# Designing a minibinder against a bacterial LamB/YcsF family protein

Target, a bacterial LamB/YcsF family protein: MKVDLNADAGESYGAFAYGHDREIFPLVTSANLACGFHGGSPGRILEAVRLAKAHGVAVGAHPGFPDLVGFGRREMALSPEEVYADVLYQIGALSAFLKAEGLPLHHVKPHGACLAKVRRTGVYLSPDGQARLPSQGGKPQGGPGTLPAPGPGG

Starting minibinder: MINELELRVDYKNDELEAEVEYYDEESLKKIIKLFKEQVEESFKKAGKDFSEAKLYYRLMDDGDDEWYEI

Predicted complex (target, then binder):
């Protein structure tokens, strides 16, 4: 049995370095890669995807609030539809880099304040990047479990 | 009732995490042992000093938020 050891990565932005991707990728089995909102400029995303490929690391999307200065940790008054669109955009962006390198999208794990908002609003994303707005069938909102796309209150 | 175990490796300024289901105390002990062995092997293959890592677990099933050192 092998445990899936996971880390956040790919969060550098242009000239601003964040984290220690080269140090941790040999140690983990999966990574949550920033998608350009809270961190991860396009060149840095490409570097991280290639590094994950070189080390056999499974890659998931790490979508965040559009708050680079706050590193996606500040609450934002976004509607569920706005969060859905932001998360969908970021999954699509990362998916293009993955496709270019021949890698699948393994999962989605929202970042920072975005994760908490997703749990409250019930915006849902599957591991393959398919998304839907909150259920209208009376199911509980914001419970723990599956890591869906974030959904702030708007 | 689902029993969830959260596992963590602190290495320098990074946190590496895992979540695993367990079914009883025997499986919990086995998972923790295998996790430690897996992490140690990964450090060895990467040429890194395993003594620089700190490993922890936390039980997720009833509001217990204490981390226990492995």
């Amino acid at each position: 049995m092998k445990v899936d050891l996971n880390a956040d990565a790919g969060e550098s932005y242009g000239a601003f370095a964040y984290g220690h991707d080269r140090e941790i990728f040999p140690l983990v089995t999966s990574a949550n890669l920033a998608c350009g909102f809270h961190g991860g400029s396009p060149g840095r995303i490409l570097e991280a995807v290639r590094l994950a490929k070189a080390h056999g690391v499974a890659v998931g999307a790490h979508p965040g609030f559009p708050d680079l200065v706050g590193f996606g940790r500040r609450e934002m008054a976004l509607s569920p539809e706005e969060v859905y669109a932001d998360v969908l955009y970021q999954i699509g962006a990362l998916s293009a880099f993955l496709k270019a390198e021949g890698l699948p999208l393994h999962h989605v794990k929202p970042h920072g304040a975005c994760l908490a908002k997703v749990r409250r609003t019930g915006v849902y994303l599957s591991p393959d990047g398919q998304a839907r707005l909150p259920s209208q069938g009376g199911k509980p909102q914001g419970g723990p479990g599956t890591l869906p796309a974030p959904g702030p209150g708007g | 009732m689902i029993n969830e175990l959260e596992l963590r490796v602190d290495y320098k300024n990074d946190e590496l995490e895992a979540e695993v289901e367990y079914y009883d105390e025997e499986s919990l002990k086995k998972i923790i042992k295998l996790f430690k062995e897996q992490v140690e092997e990964s450090f060895k293959k990467a040429g890194k000093d395993f003594s620089e890592a700190k490993l922890y677990y936390r039980l997720m099933d009833d509001g217990d938020d204490e981390w226990y050192e492995i």

All structures and binding effects here are predictions from scoring modelled interfaces, not measurements.

## Trial 1: Ala18Leu and Gln38Asn

Q: What happens when the starting binder, our first template, takes Ala18Leu in its second strand and Gln38Asn in its first helix?

A: Predicted affinity decreases sharply, and the template stays. Ala18 rests against target Leu5, while Gln38 contacts target Lys2 and Val3 and hydrogen-bonds to the Val3 backbone. The variant docks differently: Leu18 only grazes the target, and Asn38 bonds to the backbone of target Leu27. Either extra bulk at 18 or shorter reach at 38 could be responsible.

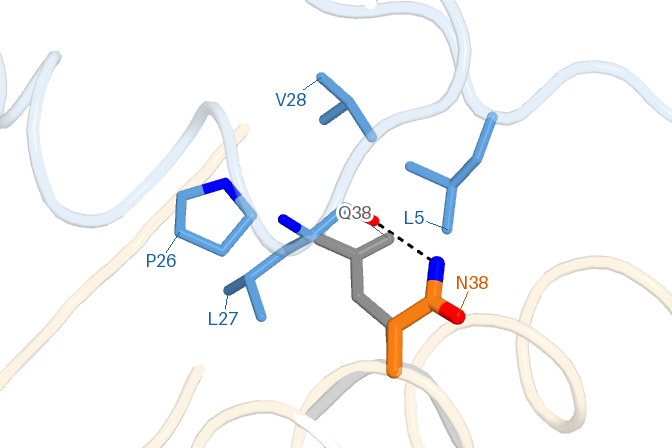
Gln38Asn near target Leu5, Pro26, Leu27 and Val28, with the template overlaid on the variant's pose (old side chain gray, new orange, target residues blue). Throughout, dashed lines are the polar contacts of just the one model drawn; a bond that most other predictions lack is treated as absent in the text.

## Trial 2: Asp14Gln and Leu16Arg

Q: How does the binder's second strand respond to Asp14Gln with Leu16Arg?

A: The pair is predicted to impair binding severely and is dropped. In the template, Asp14 hydrogen-bonds to target His20, and Leu16 nestles among target Leu5, Ile24, Leu27 and Val28. The variant has no reliable docking geometry. Burying a charged arginine in that hydrophobic patch is probably costly, though losing the acid at 14 may also matter.

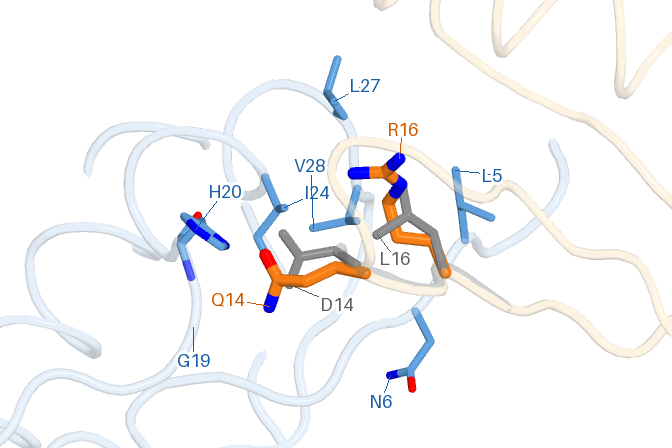
Leu16Arg and Asp14Gln overlaid on the template's pose, near target Leu5, His20, Ile24, Leu27 and Val28.

## Trial 3: Asn13Thr and Phe43Trp

Q: What follows from Asn13Thr in a binder loop and Phe43Trp in the first helix?

A: Predicted affinity is essentially unchanged, so neither is kept. Thr13 hydrogen-bonds to target His20, which Asn13 only brushes, but an exposed bond may gain little over bonding to water. Trp43 leans on target Leu27 as Phe43 does, suggesting that either ring serves.

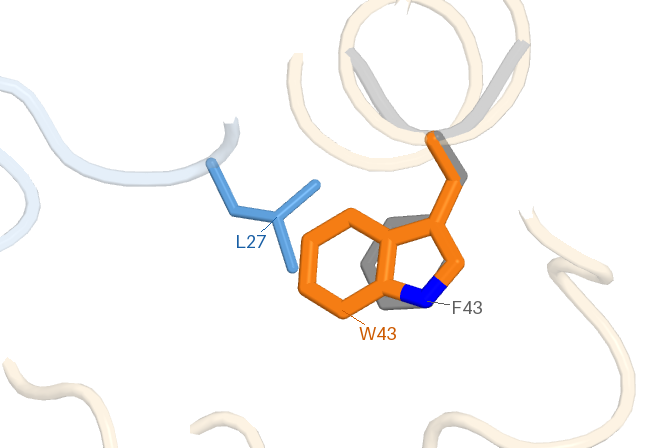
Phe43Trp beside target Leu27, with the template overlaid on the variant's pose.

## Trial 4: Glu15Arg and Leu16Phe

Q: How do the strand neighbours Glu15Arg and Leu16Phe fare?

A: The variant is level with the template by the score and is set aside. Either residue at 15 just skims target Asn6 and Ala7. Phe16 keeps leucine's hydrophobic partners and adds target Ala7, while binder Phe35 loses target Leu5. The patch seems to accept a ring, with gain and loss perhaps cancelling.

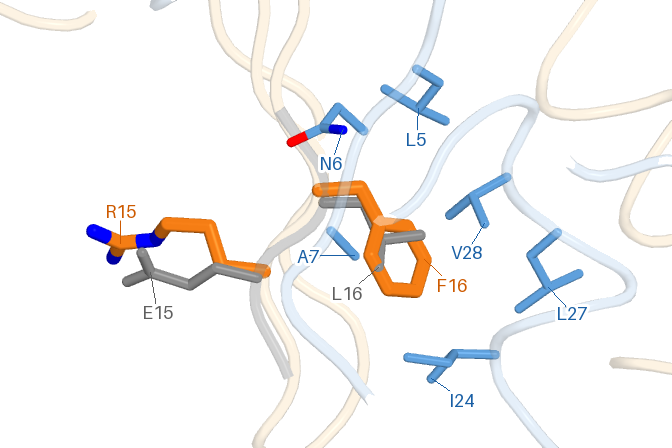
Leu16Phe and Glu15Arg with target Leu5, Asn6, Ala7, Ile24, Leu27 and Val28.

## Trial 5: Leu7Trp and Glu15Phe

Q: What comes of Leu7Trp in the binder's first strand and Glu15Phe in its second?

A: The variant is predicted to bind far worse, and the template stands. Leu7 ordinarily sits against target Val3, while Glu15 hardly meets the target. With both replaced, the model finds no convincing placement. Tryptophan may be too bulky at 7, but the effect of Phe15 cannot be separated out.

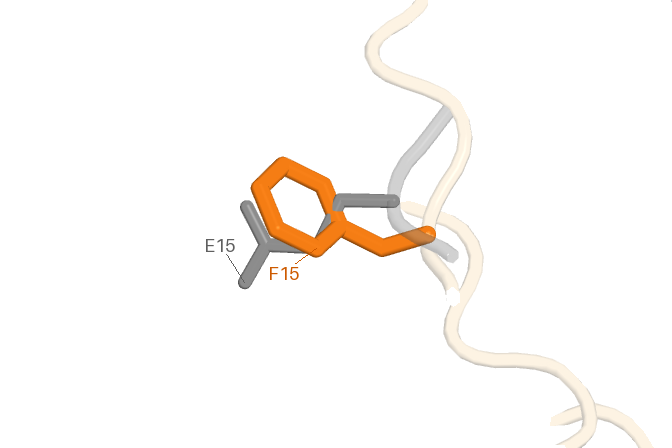
Glu15Phe overlaid on the template's pose, with no target residue close enough to draw.

## Trial 6: Glu17Gln and Ala18Ile

Q: Where do Glu17Gln and Ala18Ile, adjacent in the second strand, leave the design?

A: The modelled interface deteriorates greatly, and both are discarded. The binder shifts pose, the backbone hydrogen bond from position 17 to target Asn6 disappears, and Ile18 meets target Ile24 instead of Leu5. Glutamine has the same backbone as glutamate, so a likelier cause is branched isoleucine prising the paired strands apart.

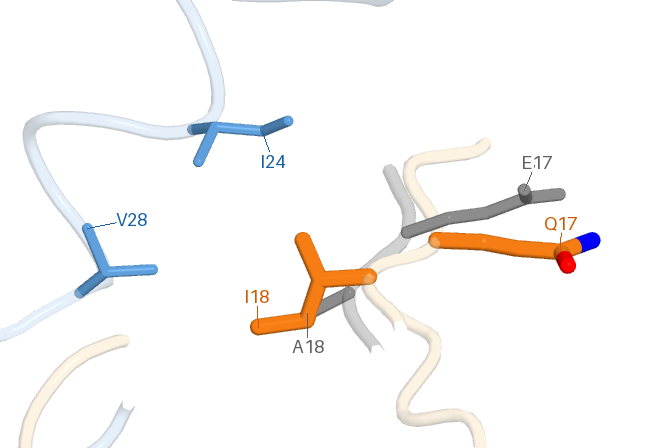
Ala18Ile and Glu17Gln near target Ile24 and Val28, with the template overlaid on the variant's pose.

## Trial 7: Asp14Glu and Leu16Met

Q: What is the effect of Asp14Glu and Leu16Met in the second strand?

A: Predicted affinity increases, and this variant becomes the template. Glu14 retains aspartate's hydrogen bond to target His20 and contact with Ile24, and also reaches Gly19 and the His20 backbone. Flexible Met16 covers the same hydrophobic patch as leucine. Nearby, binder Lys12 gains a backbone hydrogen bond to target His20 and contact with Glu23. The longer acid plausibly fits this target loop better, although neither substitution is tested alone.

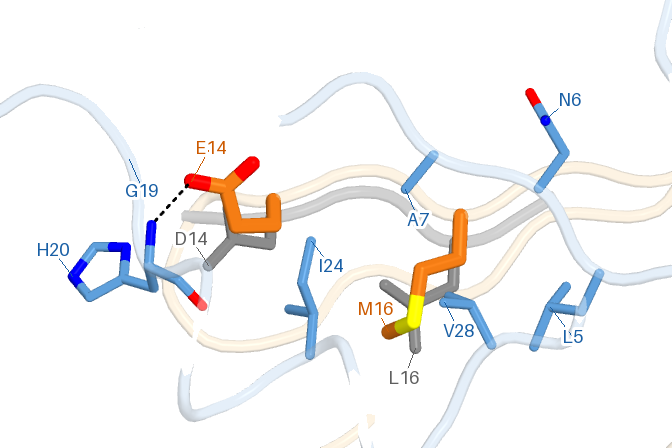
Leu16Met and Asp14Glu with target Leu5, Gly19, His20, Ile24 and Val28.

## Trial 8: Glu4Trp and Lys48His

Q: What do Glu4Trp in the first strand and Lys48His in a binder loop bring?

A: The modelled interface holds roughly steady, and neither is adopted. Glu4 merely grazes target Lys139, and Trp4 finds no lasting partner. His48 trades lysine's salt bridge with target Glu23 for a hydrogen bond to that residue's backbone, still touching Leu27, while binder Ala46 picks up target Pro26. The salt bridge appears replaceable.

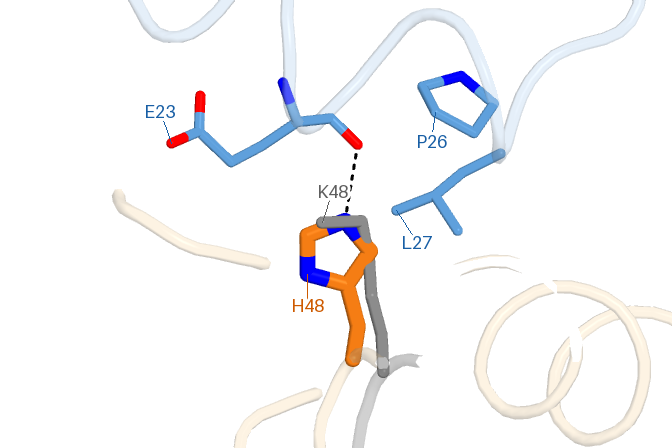
Lys48His beside target Glu23, Pro26 and Leu27.

## Trial 9: Val39Tyr and Phe43Leu

Q: How does the first helix take Val39Tyr with Phe43Leu?

A: The variant is far inferior by the score and is not retained. Val39 scarcely reaches target Leu5, whereas Tyr39 presses on Leu5 and Leu27. Leu43 still touches target Leu27, as phenylalanine does. These contacts do not explain the drop; crowding by tyrosine and loss of the ring at 43 are both possible.

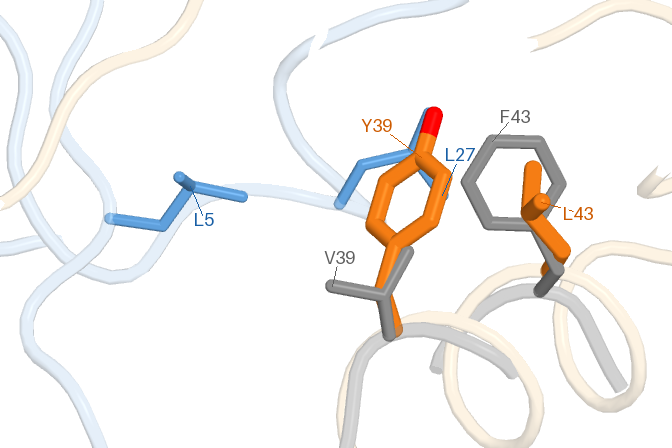
Val39Tyr and Phe43Leu beside target Leu5 and Leu27.

## Trial 10: Glu19Ile and Asp61Asn

Q: What about Glu19Ile in the second strand and Asp61Asn in a binder loop?

A: Predicted binding stays about the same, and so does the template. Neither position holds a steady target contact before or after, which probably explains why removing these negative charges matters so little.

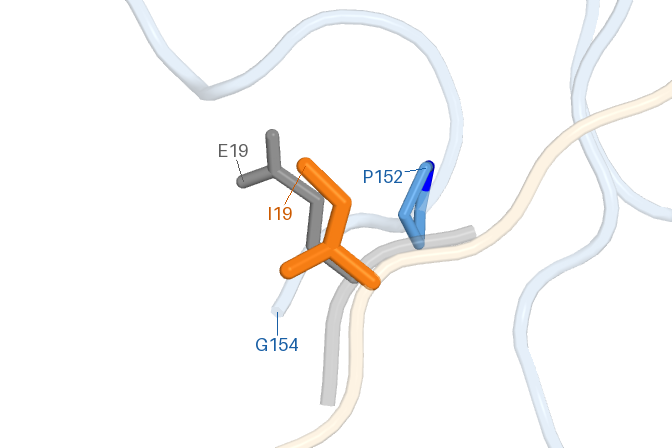
Glu19Ile with target Pro152 and Gly154.

## Trial 11: Val20Phe and Phe35Val

Q: What happens when strand and helix swap residues through Val20Phe and Phe35Val?

A: The swap is predicted to impair binding and is left behind. Phe20 keeps valine's contact with target Val3 and adds Met1, but Val35 holds only Val3, giving up Leu5. Binder Val9 also loses target Leu5, and binder Gln38 loses target Lys2. Extra contact at the target's terminus apparently cannot repay poorer coverage of Leu5.

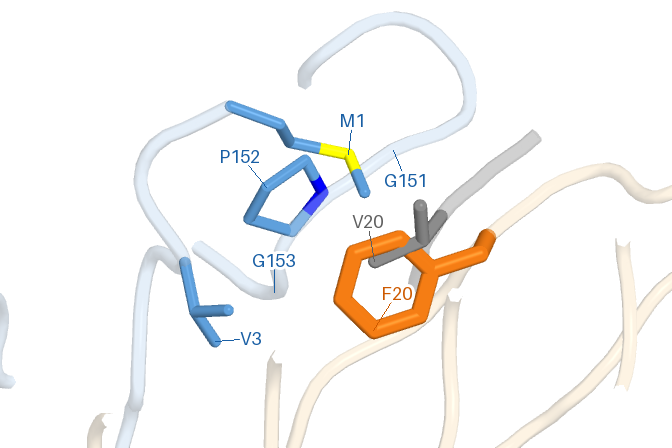
Val20Phe near target Met1, Val3 and Pro152.

## Trial 12: Val9Met and Glu17Tyr

Q: How do Val9Met in the first strand and Glu17Tyr in the second play out?

A: The modelled interface improves, making this the new template. Met9 contacts target Leu27, where Val9 touches Leu5, and Tyr17 preserves the backbone bond to target Asn6. Binder Met16 exchanges target Leu27 for Ala7, binder Ser42 gains target Leu27, and binder Lys12 lets go of target Glu23. The hydrophobic side chains may now share the patch more effectively, and tyrosine suits strands well, but the credit belongs to the pair.

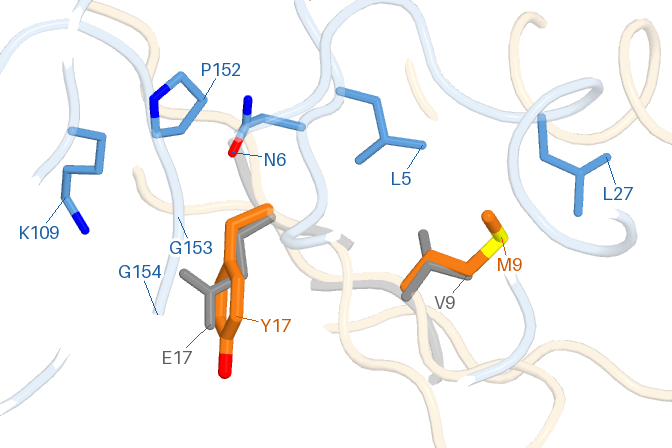
Glu17Tyr and Val9Met with target Leu5, Asn6, Leu27, Lys109 and Pro152.

## Trial 13: Glu14Leu and Ala18Leu

Q: What results from two leucines in the second strand, Glu14Leu and Ala18Leu?

A: Predicted affinity falls steeply, so the template is unchanged. Glu14 normally hydrogen-bonds to the backbone of target His20, and Ala18 fits against target Val3 and Leu5. The variant cannot be placed with confidence. Leucine's side chain offers no hydrogen bond at 14 and probably crowds position 18.

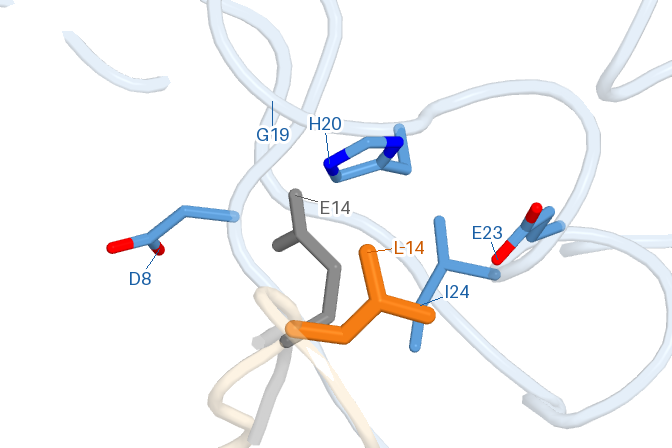
Glu14Leu near target Gly19, His20, Glu23 and Ile24.

## Trial 14: Tyr17Trp and Gln38Met

Q: How does the binder fare with Tyr17Trp in the strand and Gln38Met in the helix?

A: It is predicted to bind worse, and neither substitution is carried forward. Trp17 keeps the backbone bond to target Asn6 and adds packing against Asn6 and Ala7. Met38 touches target Val3 and Leu5 but forfeits glutamine's Lys2 contact and hydrogen bond to the Val3 backbone. Binder Phe35 also loses target Val3. That polar anchor may be worth more than the added hydrophobic contact.

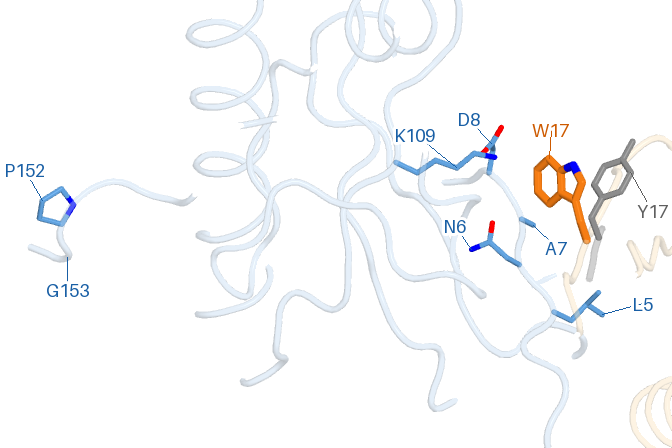
Tyr17Trp near target Leu5, Asn6, Ala7 and Lys109.

## Trial 15: Glu14Leu and Glu15Val

Q: What does the second strand make of Glu14Leu with Glu15Val?

A: The modelled interface deteriorates markedly, and the pair is rejected. Leu14 contacts target His20, Glu23 and Ile24 but lacks glutamate's hydrogen bond, while position 15 remains peripheral. Binder Lys12 loses its hold on target His20, and binder Met16 slips from target Ile24 to Leu27. The polar network around His20 seems important, though Val15 could share the blame.

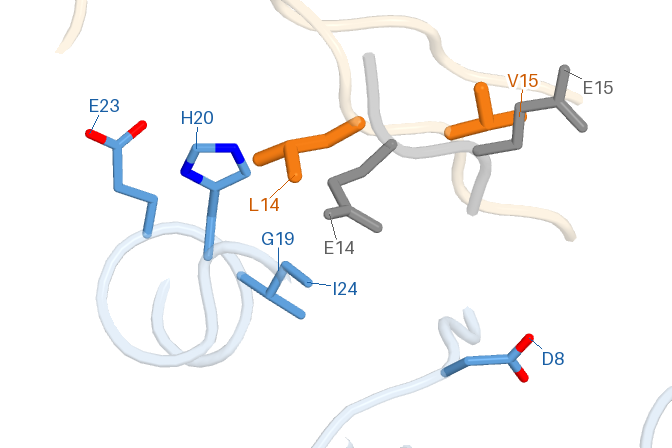
Glu14Leu and Glu15Val near target Asp8, Gly19, His20, Glu23 and Ile24.

## Trial 16: Met9Leu and Ala18Phe

Q: What do Met9Leu in the first strand and Ala18Phe in the second produce?

A: The variant is predicted to bind much worse, and the template stays. Met9 contacts target Leu27 and Ala18 contacts target Val3 and Leu5, but their replacements yield no trustworthy pose. Met9Leu is chemically mild, so suspicion falls on the large ring at 18.

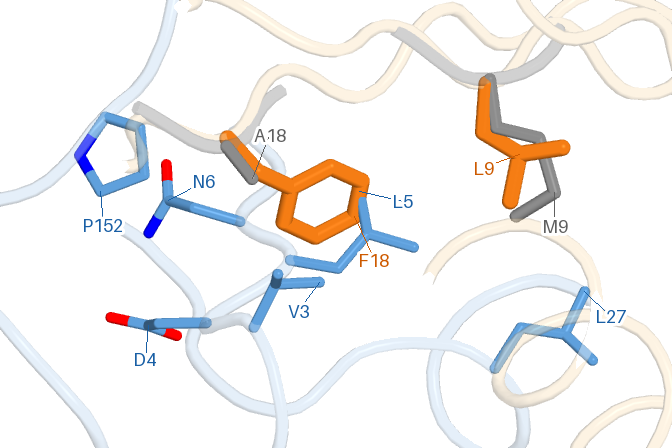
Ala18Phe and Met9Leu overlaid on the template's pose, near target Val3, Leu5, Asn6 and Leu27.

## The final design

The best design comes from trial 12 and carries Val9Met, Asp14Glu, Leu16Met and Glu17Tyr. Its interface is confidently modelled, and it is predicted to bind better than the starting binder.

Final sequence: MINELELRMDYKNEEMYAEVEYYDEESLKKIIKLFKEQVEESFKKAGKDFSEAKLYYRLMDDGDDEWYEI

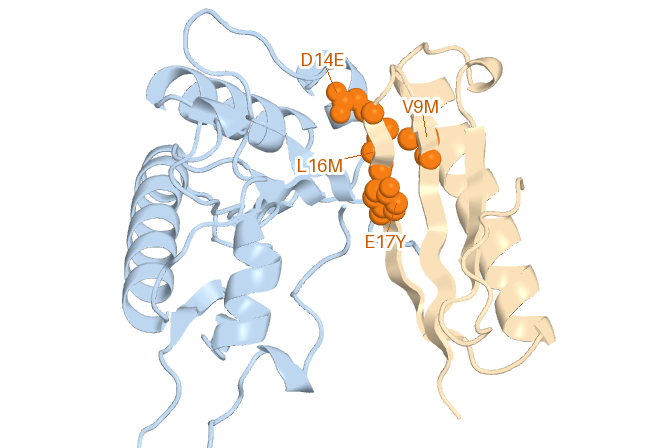
The whole final complex, with the target pale blue, the binder pale orange and side chains that differ from the start as orange spheres.

## What this target wants

The predictions favor hydrophobic cover for the target's N-terminal stretch and nearby helix. Binder Met16 lies among target Leu5, Ala7, Ile24 and Val28; leucine and phenylalanine also appear acceptable there, unlike arginine. Binder Phe35 spans target Val3 and Leu5, while Ile31 and Leu34 cover target Met1. Binder Met9, Tyr11 and Phe43 surround target Leu27, with an aromatic ring favored at 43.

Polar anchors frame this patch. The models favor an acid at binder position 14, preferably glutamate, beside target His20, along with binder Gln38 bonding to the target's Val3 backbone and binder Tyr17 pairing its backbone with target Asn6.

Above all, the predictions favor keeping binder Ala18 small, since every variant that enlarges it fares far worse, albeit always alongside another substitution. They also argue against charge at 16, leucine at 14, shrinking Phe35, replacing Gln38 and, less certainly, added bulk at 7 or 39.